# Shaping a minibinder around a target glutamine

A glutamine, able both to donate and to accept hydrogen bonds, sits on a helix at the binding site of a DUF6057 family protein from Bacteroidales. This protein is our target, and its partner is a helical minibinder of 63 residues. All structures and binding effects here are computed, not measured.

Target: MLNLGPELSYLCDRDSTNRMAFEYLMSNLILSNQITRFAENLGRIRNFAYPSLPRLYEEALYSYKLGVDDETFQALGFTISQETEKRFRNYYILYQHKELKKLKEQFGDTFWYYLHFLSPYGNKIIDK

Starting binder: SKQERILEYMKENLSPKRYRIQKVLVESPEGKNKKYLLDLVRGTANYAGEKIAETLEEIVEED

Predicted complex (target, then binder):
Amino acid sequence: MLNLGPELSYLCDRDSTNRMAFEYLMSNLILSNQITRFAENLGRIRNFAYPSLPRLYEEALYSYKLGVDDETFQALGFTISQETEKRFRNYYILYQHKELKKLKEQFGDTFWYYLHFLSPYGNKIIDK
Amino acid sequence: SKQERILEYMKENLSPKRYRIQKVLVESPEGKNKKYLLDLVRGTANYAGEKIAETLEEIVEED
């Protein structure tokens, strides 16, 4: 049985084509609110034939962008779609107004909703 | 500008974490939309209090 963070990172380092190890690593980092480590490992995605950045990854990446300066974010070489930026603006309006039912209905499948309401690791990324 | 005055007041009255998010939202294309901006500043009442939210709302409503 794999130790998640270190074991998955080791497997990715030993075999850059191991897609399963990469996807488990990224899911583990996202779900455990290790967003800095997530961003540090996102470049590994270029070893695989992803047609575009998965939406959940982009949502987590946007949370990273909000917490670091522009130079640090730009160094990663990724961009955030205008759609994700617009979705966050709409999410945050509802969040501020405590529109819990609308949040679940409209954004219940987002990283932001997971972190705020479902995660045992808290909701500090959005508020940071 | 109106957005600059809103951000100046927010910087003085909100936590740094809240201000950083508000700055991104106010400076977005939606921040020029009065309805959006009103919804945004009214939401601050839920964590910063009604006085702060009302002051921001007054700035948005000027004209």

That glutamine is target Gln96, which initially hydrogen-bonds with binder Gln22 in helix 2 and with binder Leu40, Asn46 and Tyr47 in helix 3. Every edit is made in the binder, and each mutant is built from and compared with the baseline, the best design so far.

## 1. Lys17Glu, Arg18Ser, Asn46Asp

The short version for glutamate in place of Lys17, serine in place of Arg18 and aspartate in place of Asn46: far worse predicted binding. Lys17 has no steady partner, but Arg18 forms a salt bridge with target Asp127, and Asn46 hydrogen-bonds to the target's Gln96 backbone. Losing either bond could matter, though the mutant has no reliable placement to inspect.

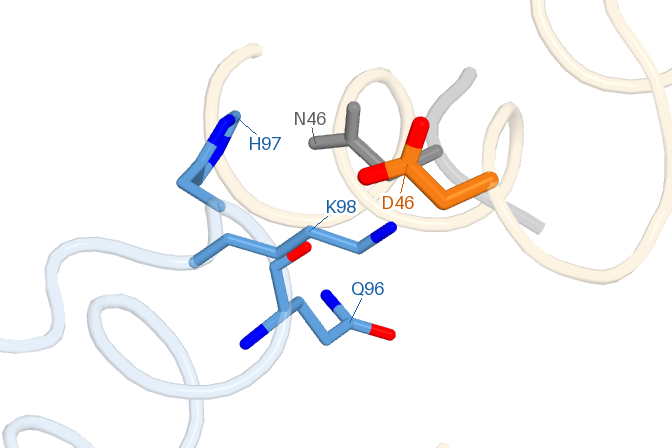
Aspartate in place of Asn46, with the old side chain gray, the new one orange and target Gln96, His97 and Lys98 blue. In every panel, a dashed line is a polar contact in that particular model; the text goes by what most predictions agree on, which may be fewer bonds.

## 2. Lys17Glu, Arg18Tyr, Gln22Arg

In the mutant with glutamate in place of Lys17, tyrosine in place of Arg18 and arginine in place of Gln22, modelled binding is much weaker. Its position on the target is uncertain. Tyrosine cannot keep the salt bridge, and arginine may be too long to reproduce Gln22's hydrogen bond to target Gln96.

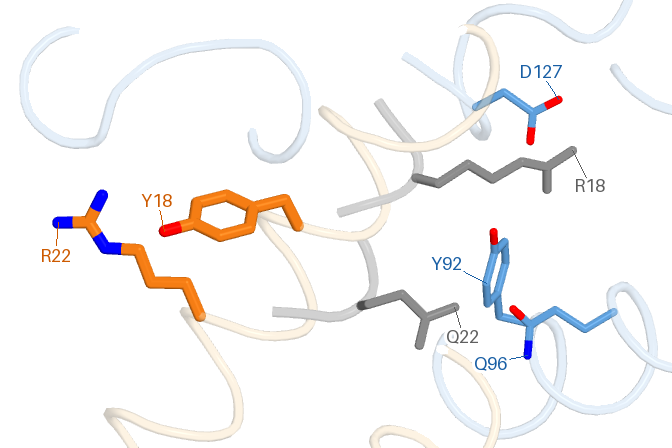
Arg18Tyr and Gln22Arg overlaid on the baseline pose, near target Tyr92, Gln96 and Asp127.

## 3. Arg18Phe, Ile21Val, Ser28Thr

Once phenylalanine is in place of Arg18, valine in place of Ile21 and threonine in place of Ser28, the predicted interaction is severely undermined. Baseline Ile21 rests against target Phe88 and Tyr92, and Ser28 against target Arg89. Valine may thin the hydrophobic packing just as the salt bridge disappears, but no convincing complex emerges.

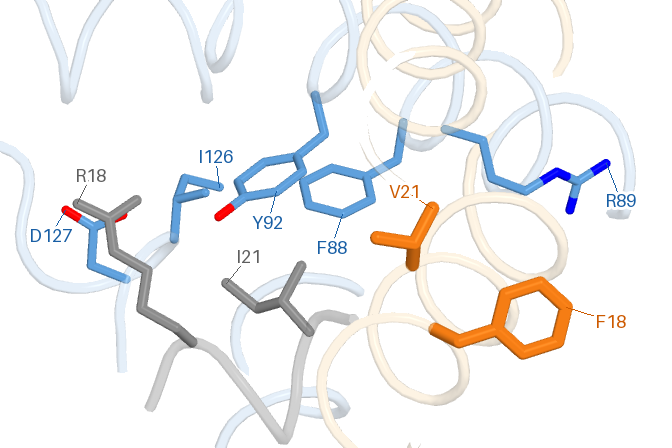
Arg18Phe and Ile21Val overlaid on the baseline pose, near target Phe88, Tyr92 and Asp127.

## 4. Asp39Phe

Consequence of phenylalanine in place of Asp39: greatly weakened predicted binding. Asp39 lies against target Ile93 and makes a backbone hydrogen bond to target His97. The mutant finds no dependable fit, perhaps because the ring is too bulky here.

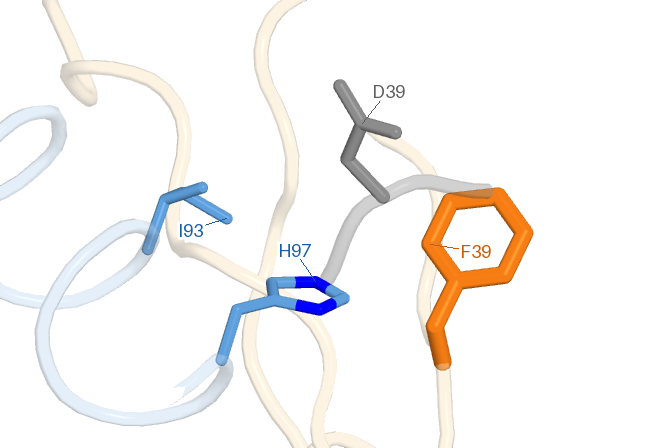
Asp39Phe overlaid on the baseline pose, beside target Ile93 and His97.

## 5. Gly43Asp

In short, aspartate in place of Gly43 gives far worse computed binding. Glycine grazes target Gln96 and His97, whereas aspartate presses on that glutamine. Despite some gains along binder helix 2, Asp39 loses its backbone bond to target His97, and Val24 and Leu25 leave target Leu66 and Phe88, respectively. Adding a side chain probably shifts the binder.

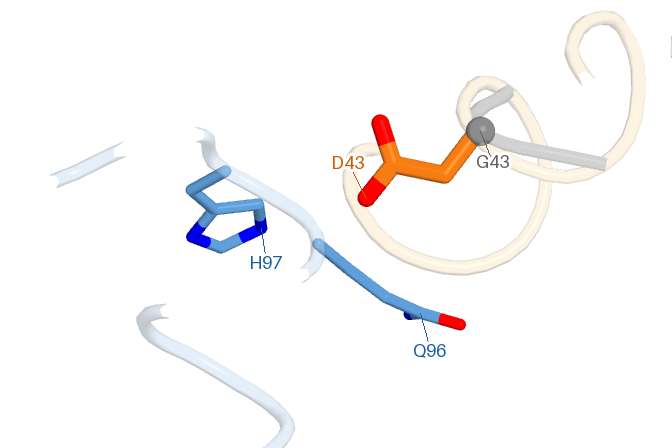
Gly43Asp beside target Gln96 and His97, with the old binder overlaid on the new pose.

## 6. Leu40Asn

With asparagine in place of Leu40, the bond with the target is predicted to be much weaker. Leu40 makes a backbone hydrogen bond to target Gln96, which asparagine could in principle keep. The mutant nevertheless lacks a clear placement, suggesting that a nonpolar side chain matters.

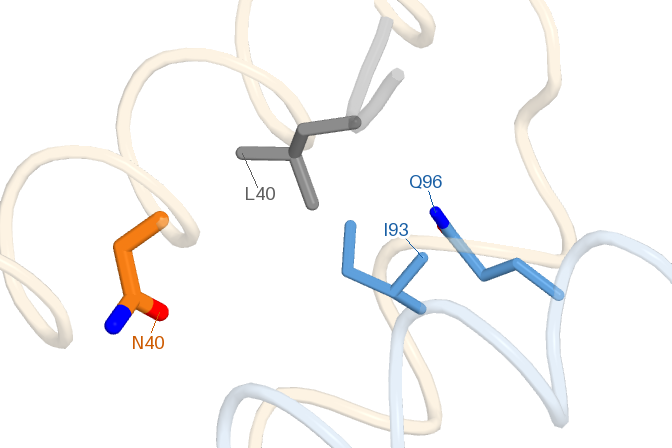
Leu40Asn overlaid on the baseline pose, near target Ile93 and Gln96.

## 7. Arg18Lys, Ile21Glu, Gly43Pro

Once lysine is in place of Arg18, glutamate in place of Ile21 and proline in place of Gly43, the modelled interaction suffers heavily. No trustworthy arrangement results. Lysine keeps the positive charge, but glutamate may suit the target's aromatic rings poorly, and proline may distort binder helix 3.

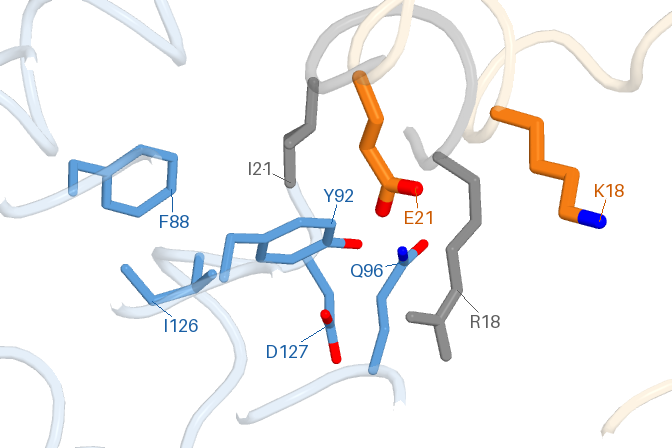
Ile21Glu and Arg18Lys overlaid on the baseline pose, near target Phe88, Tyr92 and Asp127.

## 8. Ile21Val, Ser28Asn, Tyr36Gln

Consequence of valine in place of Ile21, asparagine in place of Ser28 and glutamine in place of Tyr36: sharply weakened predicted binding. Tyr36 leans on target Arg89 and Ile93. Losing nonpolar surface at positions 21 and 36 is a plausible cause, although the mutant's orientation is unresolved.

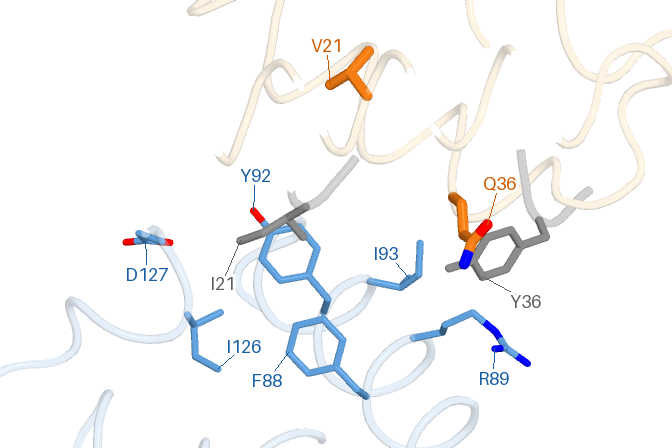
Ile21Val and Tyr36Gln overlaid on the baseline pose, near target Phe88, Arg89, Tyr92 and Ile93.

## 9. Ser28Gln, Glu30Gln, Tyr36Phe

The short version for glutamine in place of both Ser28 and Glu30, plus phenylalanine in place of Tyr36: far worse expected binding. All three original residues meet target Arg89, Glu30 only faintly. Added bulk, lost charge or the missing hydroxyl might be responsible, but there is no credible complex to consult.

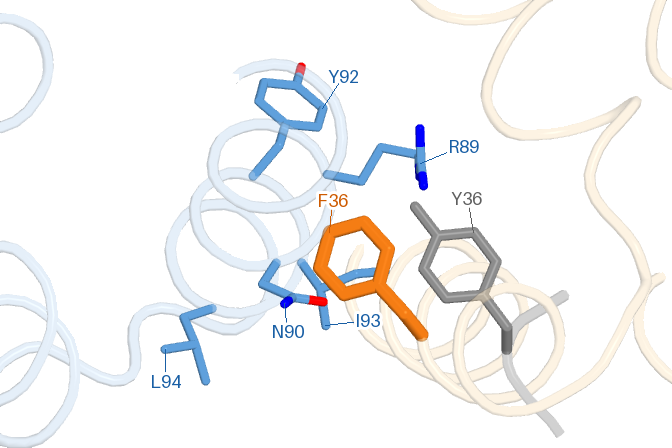
Tyr36Phe overlaid on the baseline pose, near target Arg89 and Ile93.

## 10. Pro29Tyr

In the mutant with tyrosine in place of Pro29, modelled binding is weaker. Proline only brushes target Arg89, and tyrosine finds no lasting partner. The contacts explain little, though proline's rigidity may help shape this binder loop.

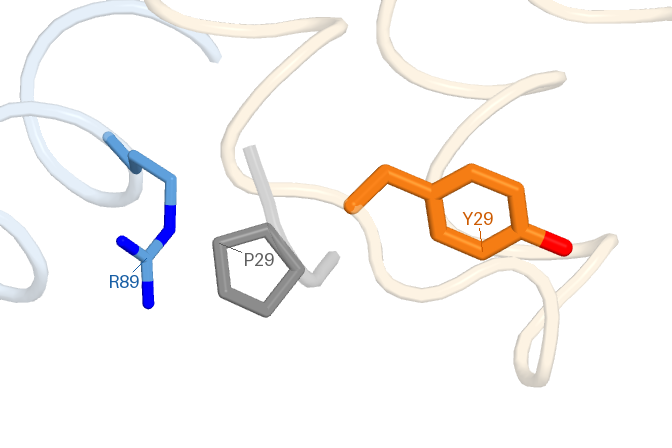
Pro29Tyr near target Arg89.

## 11. Leu40Val

Once valine is in place of Leu40, the predicted interaction is strengthened. Valine keeps the backbone bond to target Gln96 and adds packing against target Ile93, although Val24 loses target Leu66 and Leu25 loses target Phe88 and Tyr92. Given the asparagine result, a compact nonpolar group seems to fit best. This mutant replaces the starting design as the baseline.

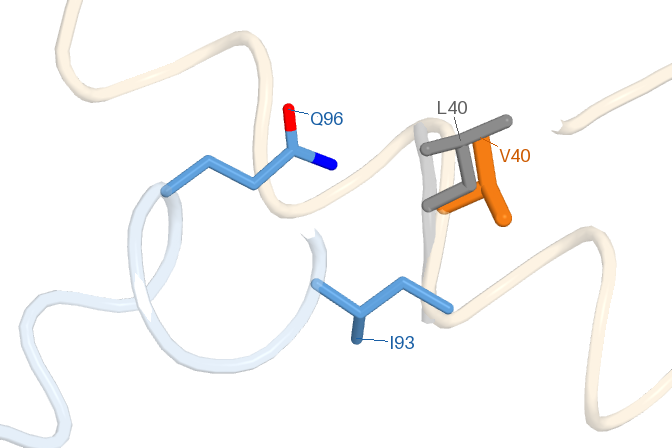
Leu40Val beside target Ile93 and Gln96.

## 12. Lys17Arg, Tyr47Val, Glu61Lys

Consequence of arginine in place of Lys17, valine in place of Tyr47 and lysine in place of Glu61: strengthened predicted binding. Where lysine skims the surface, Arg17 hydrogen-bonds to the backbone of target Ser63 and Ile126 and lies against target Leu66 and Ile126. Binder Arg20 and Ile21 gain packing, while Val40 loses target Ile93.

Val47 still meets target Gln96, and position 61 has no steady contact either way. Arginine looks the likeliest contributor, but this mutant cannot separate the edits. All three enter the baseline.

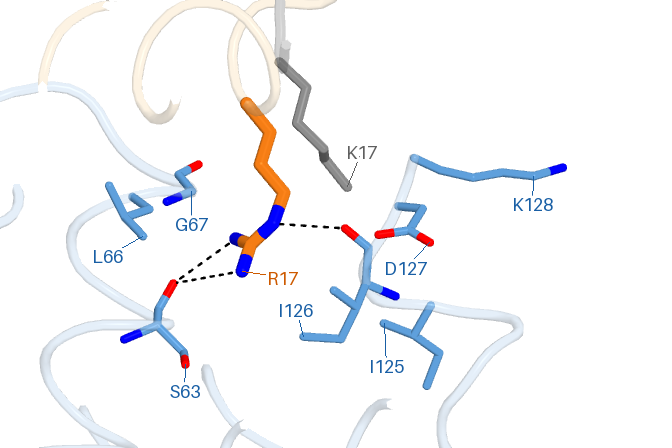
Lys17Arg among target Ser63, Leu66, Ile126 and Asp127.

## 13. Val41Ala, Thr44Val, Lys51Glu

In brief, alanine in place of Val41, valine in place of Thr44 and glutamate in place of Lys51 give better computed binding. Position 44 just grazes target Gln96 before and after, and the others make no steady target contact, so the contacts leave the gain unexplained. All three edits are carried forward.

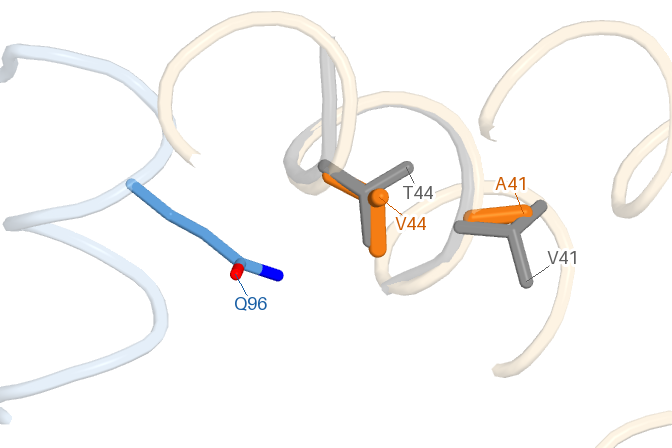
Thr44Val and Val41Ala with target Gln96.

## 14. Asp39Phe, Gly43Ser, Asn46Asp

With phenylalanine in place of Asp39, serine in place of Gly43 and aspartate in place of Asn46, predicted binding is far weaker. Baseline Asp39 now both hydrogen-bonds to and rests on target His97. Phenylalanine lacks its polar group, and aspartate lacks Asn46's amide donor for the target's Gln96 backbone. The mutant cannot be placed reliably, and Phe39, harmful alone earlier, may be reason enough.

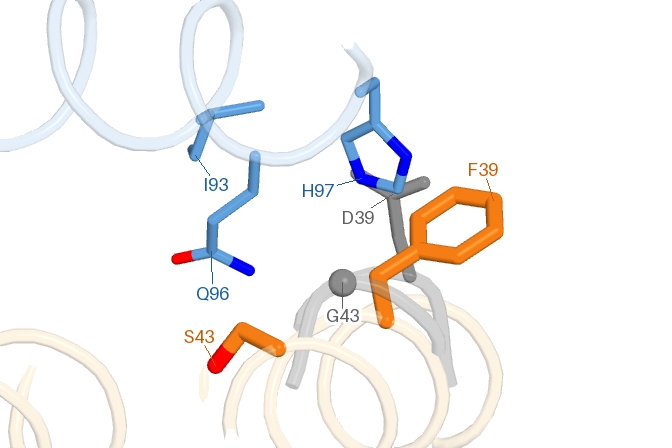
Asp39Phe and Gly43Ser near target Ile93, Gln96 and His97.

## 15. Arg17Lys

Once lysine is back in place of Arg17, the modelled interaction is undermined. The hydrogen bonds to target Ser63 and Ile126 vanish, leaving a glancing touch on target Leu66. This isolates arginine's contribution: since the charge is unchanged, its flat, donor-rich guanidinium group is probably what counts.

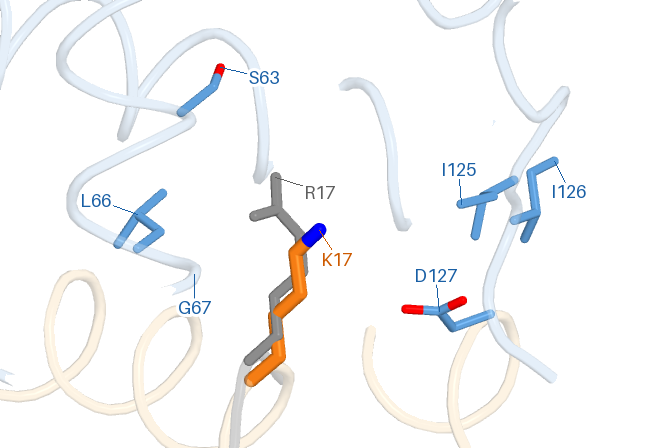
Arg17Lys near target Ser63, Leu66 and Ile126.

## 16. Arg17Glu

Consequence of glutamate in place of Arg17: weakened predicted binding. Glutamate cannot donate hydrogen bonds to backbone carbonyls and holds no steady contact. Binder Arg20 and Ile21 also lose packing around target Leu66. A new salt bridge from binder Glu30 to target Arg89 apparently falls short of compensating.

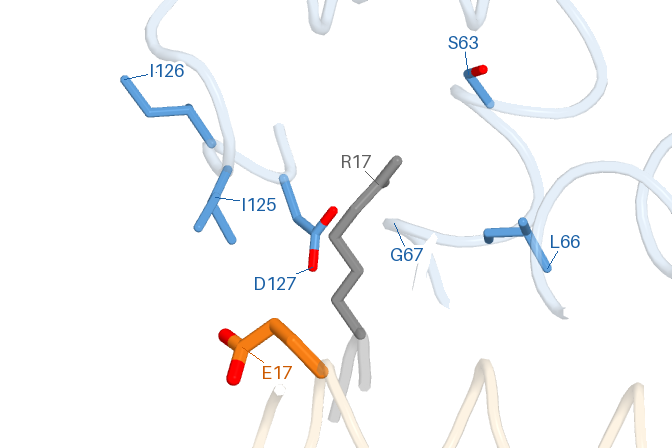
Arg17Glu near target Ser63, Leu66, Ile126 and Asp127.

## 17. Arg17Glu, Arg18Glu, Val47Phe

The short version for glutamate in place of both Arg17 and Arg18, plus phenylalanine in place of Val47: about the same predicted binding. Glu17 lies against target Ile126, Glu18 trades the salt bridge for a hydrogen bond to target Tyr92, and Phe47 stays on target Gln96. Binder Ile21 exchanges target Leu66 for target Ile125 and Ile126, and Glu30 again pairs with target Arg89. This rearrangement seems to offset losing Arg17, and the baseline stands.

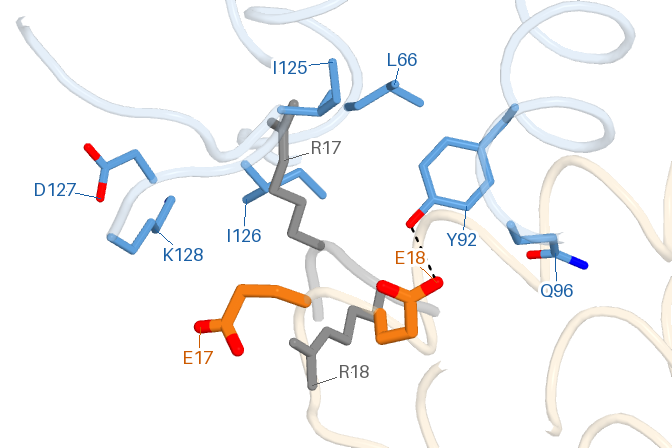
Arg17Glu and Arg18Glu near target Tyr92, Ile126 and Asp127.

## What this target wants

The best design is mutant 13, predicted to bind far better than the start. Its edits give it Arg17, Val40, Ala41, Val44, Val47, Glu51 and Lys61.

Final binder: SKQERILEYMKENLSPRRYRIQKVLVESPEGKNKKYLLDVARGVANVAGEEIAETLEEIVKED

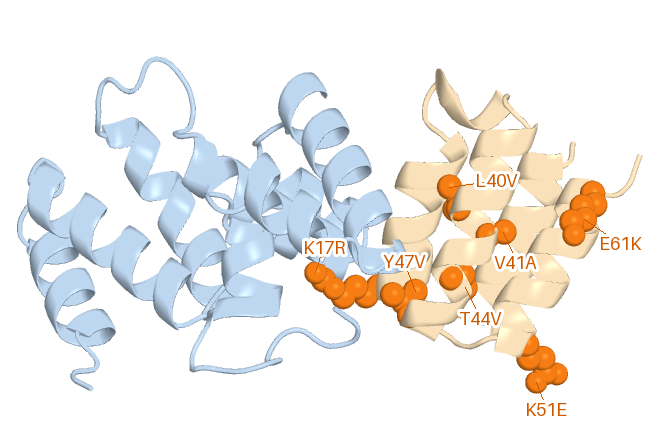
The final complex, with the target pale blue, the binder pale orange and side chains that differ from the start as orange spheres.

On binder helix 2, the predictions favor arginine at position 17, reaching the target's backbone. The best design also keeps Arg20 bonded to the backbone of target Leu66 and Val68, hydrophobic Ile21 against target Leu66, Phe88 and Tyr92, and Leu25 against target Arg89 and Ile93. Arg18 pairs with target Asp127, although glutamate is tolerated there in one combination.

Around target Gln96, the favored design offers the amides of Gln22 and Asn46, a compact nonpolar Val40 and packing from position 47. Binder Asp39 engages target His97, and Tyr36 covers target Ile93.

Single edits to the binder argue against lysine or glutamate at 17, tyrosine at 29, phenylalanine at 39, asparagine at 40 and aspartate at 43, where glycine seems to leave needed room. The predictions also favor leaving positions 21, 22, 28, 36 and 46 alone, though less certainly, since these change only alongside other edits.